# Reading a nanobody interface on a P-II protein

The surface covered by this nanobody (VHH) consisted of two helical stretches and their adjoining loops on a putative nitrogen regulatory protein P-II. It combined small residues and exposed backbone with several acidic side chains. All structures and binding outcomes described here were computed, and none was measured at the bench.

Target sequence: MDEKFELIMCIINAGFSDAVMDAARSCGARGGTVIHARGTARQEVETRFNISIHPEKEVVLILASNKIKDDILHAIYQEVGLNSPGQGIAFSMPVDEVVGINNKKTEVVR

Starting nanobody: QVQLQESGGGLVQPGGSLRLSCAASGTILSLSTTGWYRQAPGKERELVASITFSGRLYYAESVEGRFTISRDNVKNTLYLQMNSLKPEDTAMYYCRDIRHRSWGQGTQVTVSS

Backbone model:
Amino acid sequence: MDEKFELIMCIINAGFSDAVMDAARSCGARGGTVIHARGTARQEVETRFNISIHPEKEVVLILASNKIKDDILHAIYQEVGLNSPGQGIAFSMPVDEVVGINNKKTEVVR
Amino acid sequence: QVQLQESGGGLVQPGGSLRLSCAASGTILSLSTTGWYRQAPGKERELVASITFSGRLYYAESVEGRFTISRDNVKNTLYLQMNSLKPEDTAMYYCRDIRHRSWGQGTQVTVSS
Repeated sequence: MDEKFELIMCIINAGFSDAVMDAARSCGARGGTVIHARGTARQEVETRFNISIHPEKEVVLILASNKIKDDILHAIYQEVGLNSPGQGIAFSMPVDEVVGINNKKTEVVR
Repeated sequence: QVQLQESGGGLVQPGGSLRLSCAASGTILSLSTTGWYRQAPGKERELVASITFSGRLYYAESVEGRFTISRDNVKNTLYLQMNSLKPEDTAMYYCRDIRHRSWGQGTQVTVSS
């Protein structure tokens, strides 16, 4: 396998997965998977006695060529506004091997 | 305030060429992912071509080989050279800086005999 892939994980507030995917597609990403999730690291306001609400999150998983993953991360940061407090985070990790993928090139390299 | 002004559209015969321009103010296009989108009547807006912040080019499969996206950083202007135009390329064309979610008026491209 000549092309190396990375998994981009974006952990964001519920309702923002479309913006994540719009950003990713602008860089040539093919698609992604959204997982509904619950955040558990919510403590500084937990001192409110009877109002305990688990924040609803979405995890967007994007498998992308290592050639475009930095552009995708940058586009997600810009379009979703991850510099805003509480919006979320995104990161990538290398994928050792991939099976079940048809590896078509969708970008022009310069 | 960010402003993107599309121009260069028009009526052209199949096989013809057009060059679209997008003049930007209030933003620096080279610091962002920027691109051209199009929307035909009754259809969803689709990405046509983009330049990522690192300078990589992306083209939708339907236009690859016929369209060329470029950017003039001195003029802060995004271009789309459209060659071998087909009737299915008929649409309103918009440029976008990914940092801004609003759309301008666009420029109409009509390909008909």

Numbering runs sequentially along each chain and follows no antibody scheme. In the starting model, the binder's CDR2 spanned target Ser26 to Gly28 and reached Ile68, Asp71 and His74. CDR1 hydrogen-bonded to target Gln78, while CDR3 lay against Ala23, Gln78 and Glu79. Each candidate carried substitutions in the binder and was compared with the baseline, the best design up to that point.

## 1. T33V/R56N

T33V/R56N came out about level with the starting design in the prediction. In CDR1, Thr33 had only grazed the target, whereas the more hydrophobic Val33 packed against target Ser26 and Cys27. In CDR2, Asn56 traded arginine's contact with target Ile68 for hydrogen bonds to Asp71 and the Lys67 backbone. Binder Ser54 lost its backbone bond to target Asp71, so gains and losses may have cancelled.

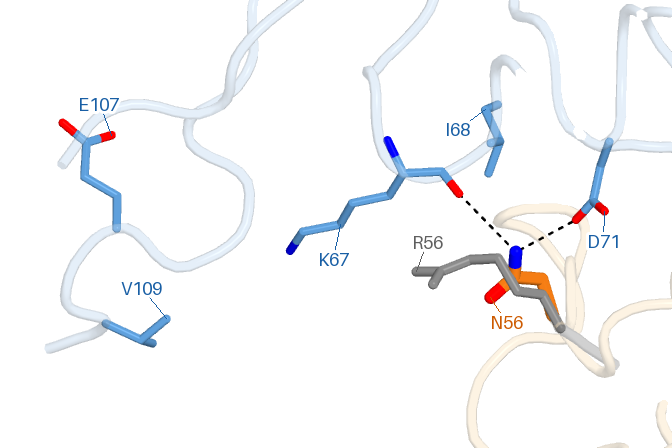
R56N is shown near target Lys67, Ile68 and Asp71, with the old side chain gray, the new one orange and target residues blue. Each close-up shows one of several predicted models, with close polar atoms joined by dashes; only those that persist from model to model count as bonds in the text.

## 2. L31T/I98K

With L31T/I98K, the modelled interaction got weaker. The backbone of CDR1 Leu31 had bonded to target Gln78, and CDR3 Ile98 had rested on target Ala23, Gln78 and Glu79. The candidate could not be placed reliably, leaving it unclear what lysine did there or which substitution was responsible.

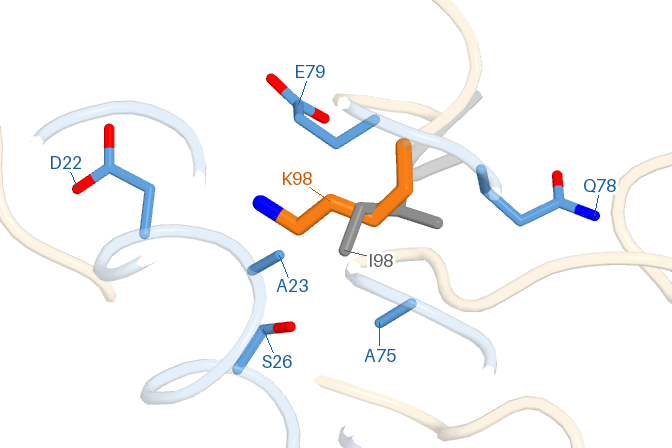
I98K is shown with target Asp22, Ala23, Gln78 and Glu79.

## 3. T33P/S54N/R56K/R96Y

T33P/S54N/R56K/R96Y was far inferior by the score, and its binding position was uncertain. Tyrosine could not reproduce the salt bridge from CDR3 Arg96 to target Glu79, and proline may have distorted CDR1. The binder's contacts from Ser54 to target Asp71 and from Arg56 to target Ile68 were also at stake, so no single cause could be assigned.

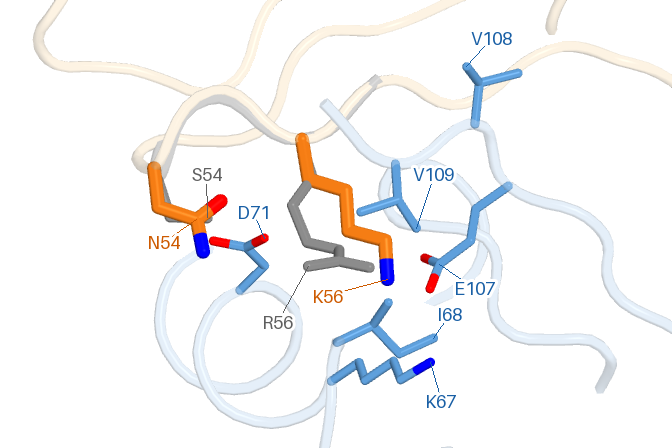
R56K and S54N, laid onto the baseline's pose, appear near target Lys67, Ile68 and Asp71.

## 4. S54K/R56Q

The CDR2 pair S54K/R56Q fell far behind in the prediction. Binder Ser54 had held target Asp71 through both backbone and side chain, while Arg56 had leaned on target Ile68. Lysine might seem a natural partner for aspartate, but its long chain may have been a poor replacement for a short hydroxyl. No dependable model emerged to check this.

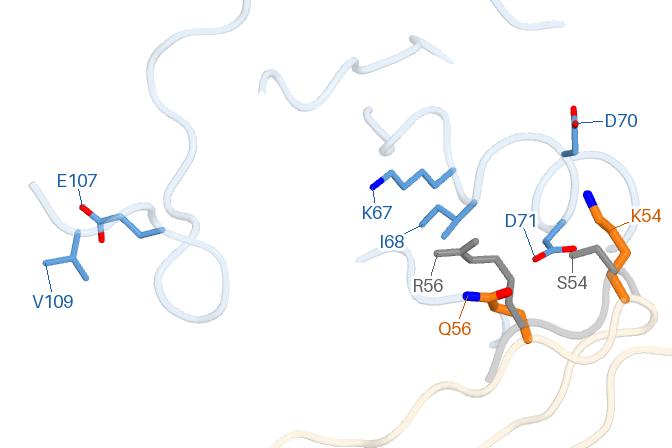
R56Q and S54K are drawn with target Lys67, Ile68, Asp70 and Asp71.

## 5. L31D/Y58V

L31D/Y58V strengthened the modelled interaction and became the new baseline. Binder Asp31 kept the bond to target Gln78, a backbone contact that required no particular side chain. In CDR2, Tyr58 had packed on target Gly28 alone, but Val58 met both Cys27 and Gly28, although framework Leu47 lost its contact with target Ser26. A compact side chain plausibly fitted this helix end more closely, though the two substitutions were not separated.

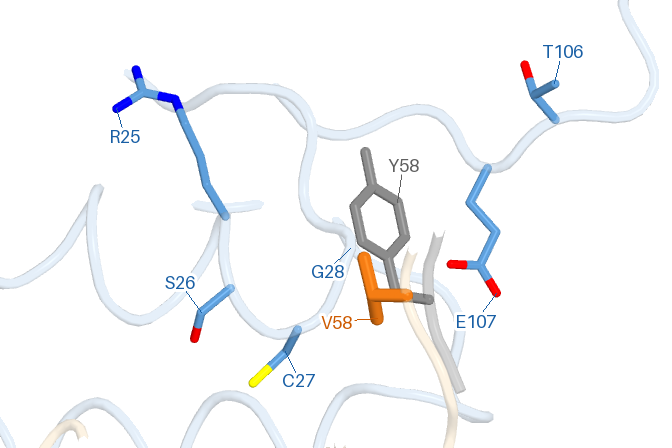
Y58V is shown beside target Ser26, Cys27 and Gly28.

## 6. T33V/F53I/S54N/R96E

T33V/F53I/S54N/R96E proved far inferior by the score. Much of the binder's interface survived: Val33 packed on target Ala75, Ile53 met target His74 as phenylalanine had, and Asn54 kept both bonds to target Asp71. Glu96, however, lost the salt bridge to target Glu79, and binder Ile98 left target Ala75. An acid near this acidic surface was a plausible culprit, and new salt bridges from binder Arg56 to target Asp71 and binder Arg101 to target Glu79 did not rescue the candidate.

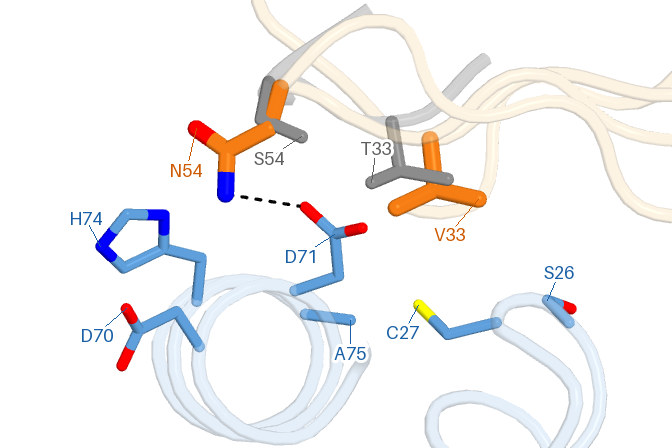
T33V and S54N appear with target Ser26, Cys27, Asp71 and Ala75.

## 7. D31R/S54L/R96Y/R99K

Under D31R/S54L/R96Y/R99K, the modelled interaction got much weaker, and no trustworthy arrangement was found. Leu54 had no hydroxyl to offer target Asp71, and Tyr96 had no charge for target Glu79. Binder Asp31 and Arg99 had both contacted target Gln78, so several attachment points may have suffered together.

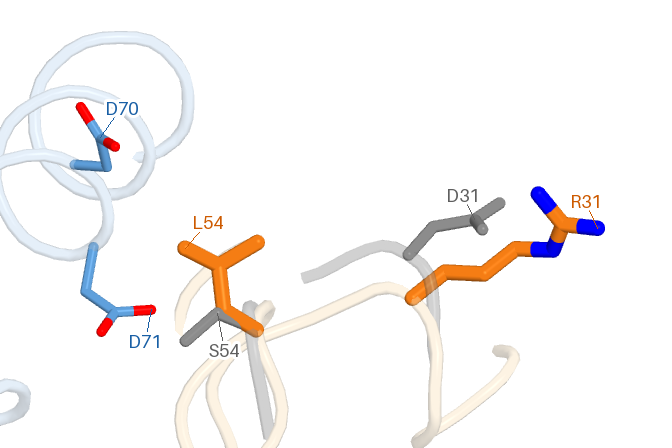
S54L and D31R are shown with target Asp70 and Asp71.

## 8. D31S

D31S left the score essentially unchanged and was not kept. Binder Ser31 only brushed target His74 and Gln78, losing the backbone bond to the latter, while binder Arg101 gained a salt bridge to target Glu79. Aspartate therefore seemed dispensable at position 31, which indirectly favored Val58 as the source of the gain in candidate 5.

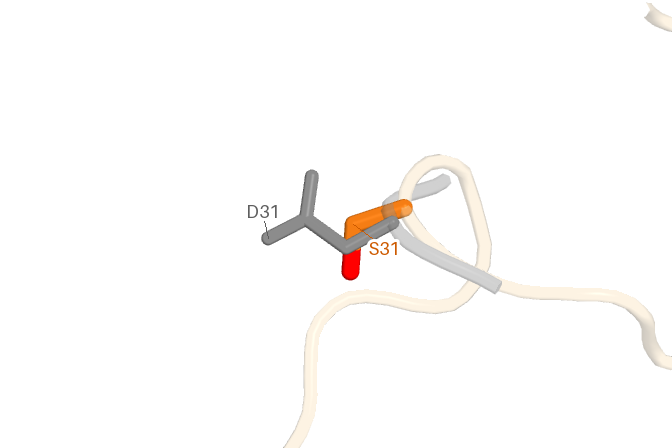
D31S is shown with no target residue close enough to draw.

## 9. S50T

S50T came out neither ahead nor behind in the prediction. At this CDR2 position, threonine preserved serine's hydrogen bond to the backbone of target Ser26, and its extra methyl group allowed packing against the same residue. The added bulk was tolerated without clear benefit, and the baseline stood.

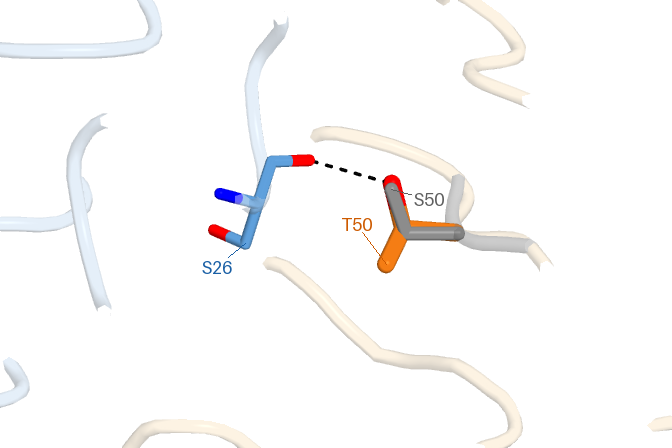
S50T is drawn next to target Ser26.

## 10. R56E/R96L

R56E/R96L was inferior by the score. Binder Glu56 gave up the packing on target Ile68 and merely skimmed Lys67 and Asp71, while Leu96 made no lasting contact in place of the salt bridge to Glu79. Binder Ile98 also left target Ala75. Removing two positive charges and adding a negative one probably suited this acidic site poorly, despite new packing of binder Thr33 on target Ser26 and binder Arg101 on target Glu79.

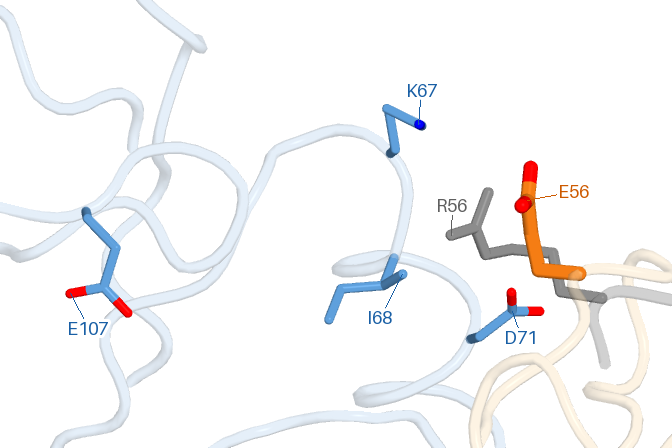
R56E is shown near target Lys67, Ile68 and Asp71.

## 11. T33V/S50T/R56N/I98R

T33V/S50T/R56N/I98R came out ahead in the prediction, and all four substitutions entered the baseline. Binder Ile98 had packed on target Ala23, Ala75 and Glu79. Arg98 instead lay along Asp22 and Ala23 and formed salt bridges to both Asp22 and Glu79, linking the two target helices. Binder Arg96 lost its bridge to Glu79 and paired with Asp22.

Binder Val33, Thr50 and Leu47 now packed around target Ser26, with Thr50 retaining the hydrogen bond. Asn56 exchanged the contact with target Ile68 for a bond to Asp71, and binder Phe53 added packing on target Asp71 and Ala75.

The other three substitutions had been neutral in candidates 1 and 9, making I98R the likeliest contributor, though it was never tested alone. Lysine at 98 had accompanied a setback in candidate 2, so arginine's broader charged group, or its neighbors, may have mattered.

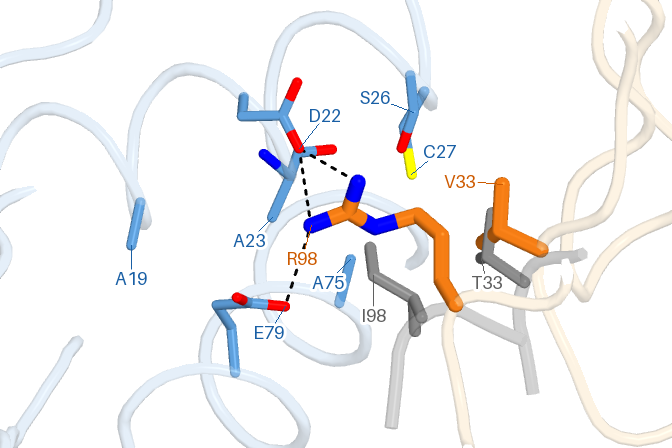
I98R and T33V appear with target Asp22, Ala23, Ser26 and Glu79.

## 12. I28D

With I28D, the modelled interaction stayed about the same, and the substitution was dropped. Neither isoleucine nor aspartate at this CDR1 position made a persistent contact with the target, which probably explained why so large a chemical change mattered so little.

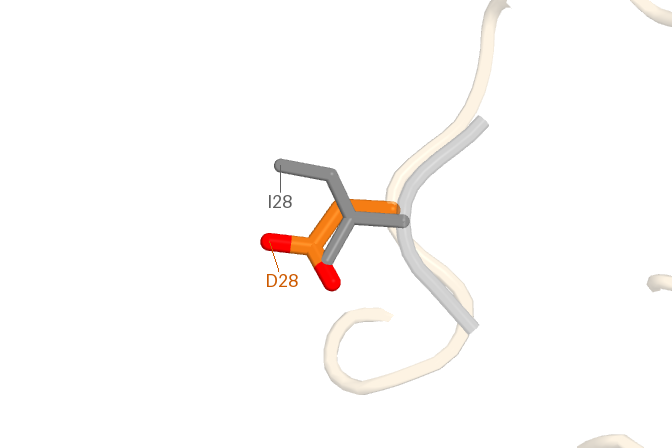
I28D is shown without any target residue within drawing range.

## 13. V33I/T52S/F53P/R98Y

V33I/T52S/F53P/R98Y landed far behind in the prediction, without a reliable pose. Binder Phe53 had covered target Asp71, His74, Ala75 and Gln78, a span proline was unlikely to match, and Tyr98 lacked the charge for target Asp22 and Glu79. The milder substitutions altered binder Val33, on target Ser26, and Thr52, which had packed on target Cys27 and bonded to Asp71.

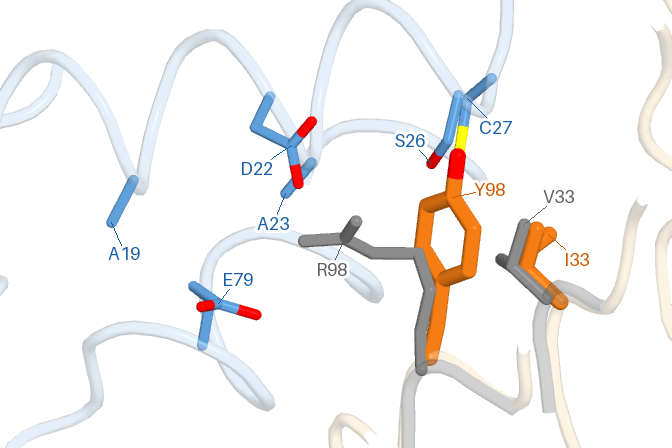
R98Y and V33I, laid onto the baseline's pose, appear near target Asp22, Ser26 and Glu79.

## 14. F53K/S54T/R98Y/R99Y

The score rated F53K/S54T/R98Y/R99Y far inferior, and its placement remained unresolved. The binder lost Phe53's aromatic surface against the target helix and gained a branch at position 54, beside target Asp71. Tyrosines replaced both Arg98, the partner of target Asp22 and Glu79, and Arg99, which had packed on target Gln78. Any of these could have contributed.

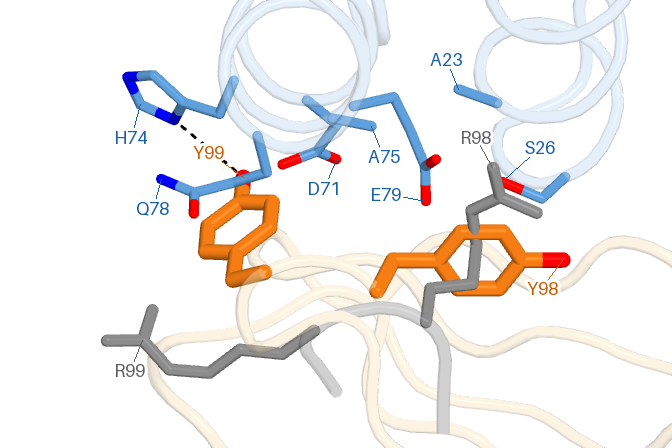
R98Y and R99Y are drawn with target Ala23, Gln78 and Glu79.

## 15. V33L/T52S/R98Y/R101S

V33L/T52S/R98Y/R101S weakened the modelled interaction sharply and gave no credible pose. Leu33 added bulk near target Ser26, Ser52 lacked threonine's methyl near target Cys27, and Ser101 was probably too short to replace arginine's bonds to the backbone of target Gln78 and Glu79. This was the third large setback involving Tyr98, consistent with a need for arginine there, although other substitutions always came along.

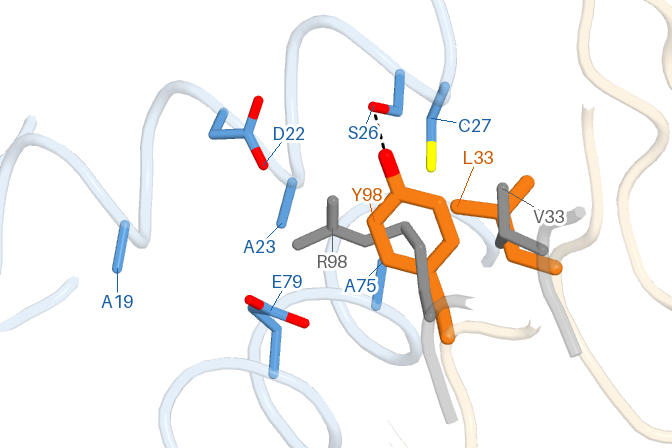
R98Y and V33L are shown with target Asp22, Ser26 and Glu79.

## 16. V58Y/R101M

V58Y/R101M came out far behind in the prediction. The restored Tyr58 again reached target Gly28 without Cys27, and Met101, lacking arginine's hydrogen-bond donors, let go of the backbone of target Gln78 and Glu79. Binder Arg96 also lost its bridge to target Asp22, and Arg98 its packing on target Ala23. Both edges of the interface appeared to loosen, despite a new bond from binder Asn56 to the target Lys67 backbone.

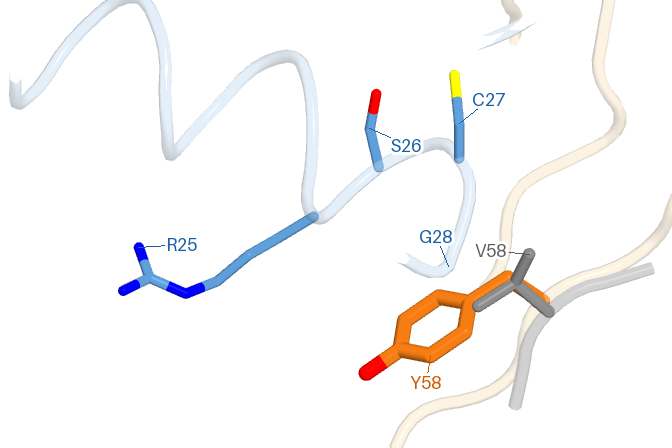
V58Y appears beside target Ser26, Cys27 and Gly28.

## 17. T34V

T34V was superior by the score and was carried into the baseline. Neither side chain at this CDR1 position made steady contact with the target, so the contacts did not explain the gain. Valine has nearly threonine's shape without its hydroxyl and may have packed better within the nanobody.

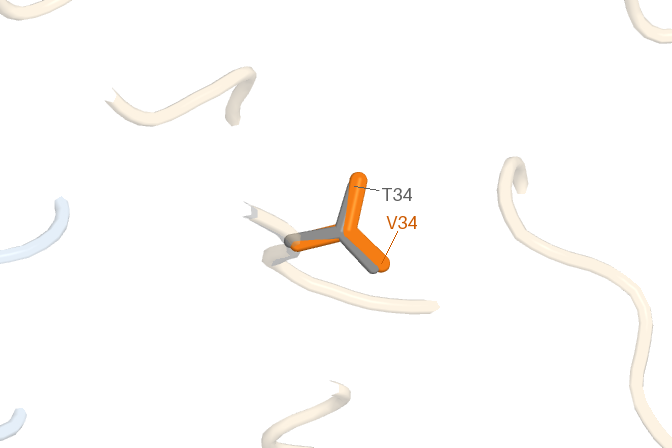
T34V is shown with no target residue near enough to include.

## 18. T50I

T50I made the modelled interaction much weaker, and the binder could no longer be positioned with confidence. Serine and threonine had both supplied a hydrogen bond from position 50 to the backbone of target Ser26. Isoleucine removed the hydroxyl and added bulk, so this single substitution suggested a need for a small hydrogen-bond donor.

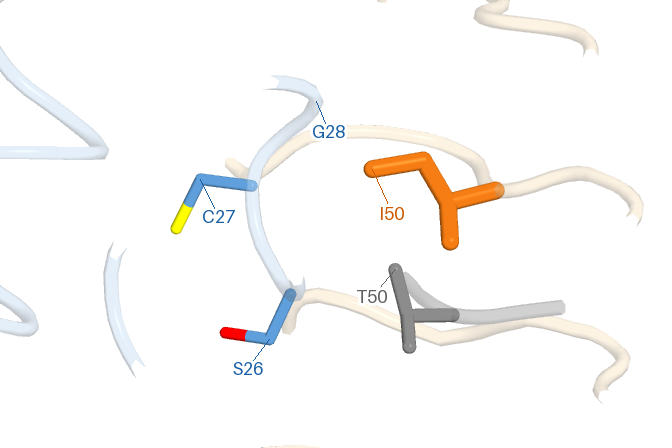
T50I is drawn with target Ser26, Cys27 and Gly28.

## 19. S54K/V58H

S54K/V58H was far inferior by the score. Binder Lys54 lost serine's side-chain bond to target Asp71, but kept the backbone bond, packed on Asp71 and formed a salt bridge to Asp70. His58 retained packing on target Cys27 and Gly28 and bonded to the Cys27 backbone, while binder Phe53 gained a backbone bond to target Asp71. These added contacts did not account for the result, though burying larger polar groups may have cost more than it returned.

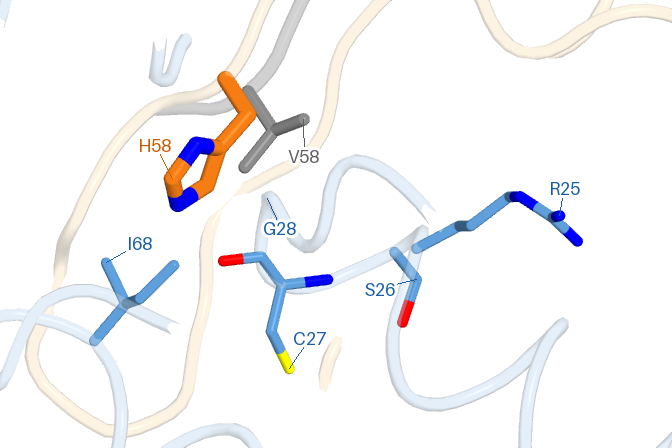
V58H is shown with target Cys27, Gly28 and Ile68.

## What the predictions favor on this target

The best design was candidate 17, carrying L31D/T33V/T34V/S50T/R56N/Y58V/I98R. It came out far ahead of the start in the prediction, with a confidently modelled interface.

Final nanobody: QVQLQESGGGLVQPGGSLRLSCAASGTILSDSVVGWYRQAPGKERELVATITFSGNLVYAESVEGRFTISRDNVKNTLYLQMNSLKPEDTAMYYCRDRRHRSWGQGTQVTVSS

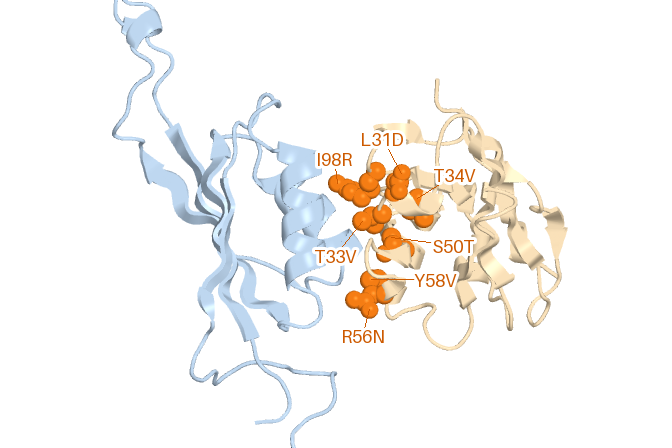
The whole final complex shows the target in pale blue, the binder in pale orange and the side chains that differ from the start as orange spheres.

Around target Ser26 to Gly28, the predictions favored compact side chains: a small hydroxyl at binder position 50 and valine at 58, with Val33 and Leu47 adding packing. Valine was also favored at binder position 34, away from direct contact.

At target Asp71, the preferred design used short, neutral hydrogen-bond donors, namely binder Thr52, Ser54 and Asn56, while Phe53 lay along the helix. Target Asp22 and Glu79 were best served by arginines. Binder Arg96 paired with Asp22, Arg98 bridged both acids, and Arg101 held Glu79 and the nearby backbone, with Arg99 packing on target Gln78.

The clearest thing to avoid was isoleucine in place of the hydroxyl-bearing residue at binder position 50. The predictions also disfavored replacing Ser54, putting rings at 58 or removing the CDR3 arginines, although that evidence came from combined substitutions.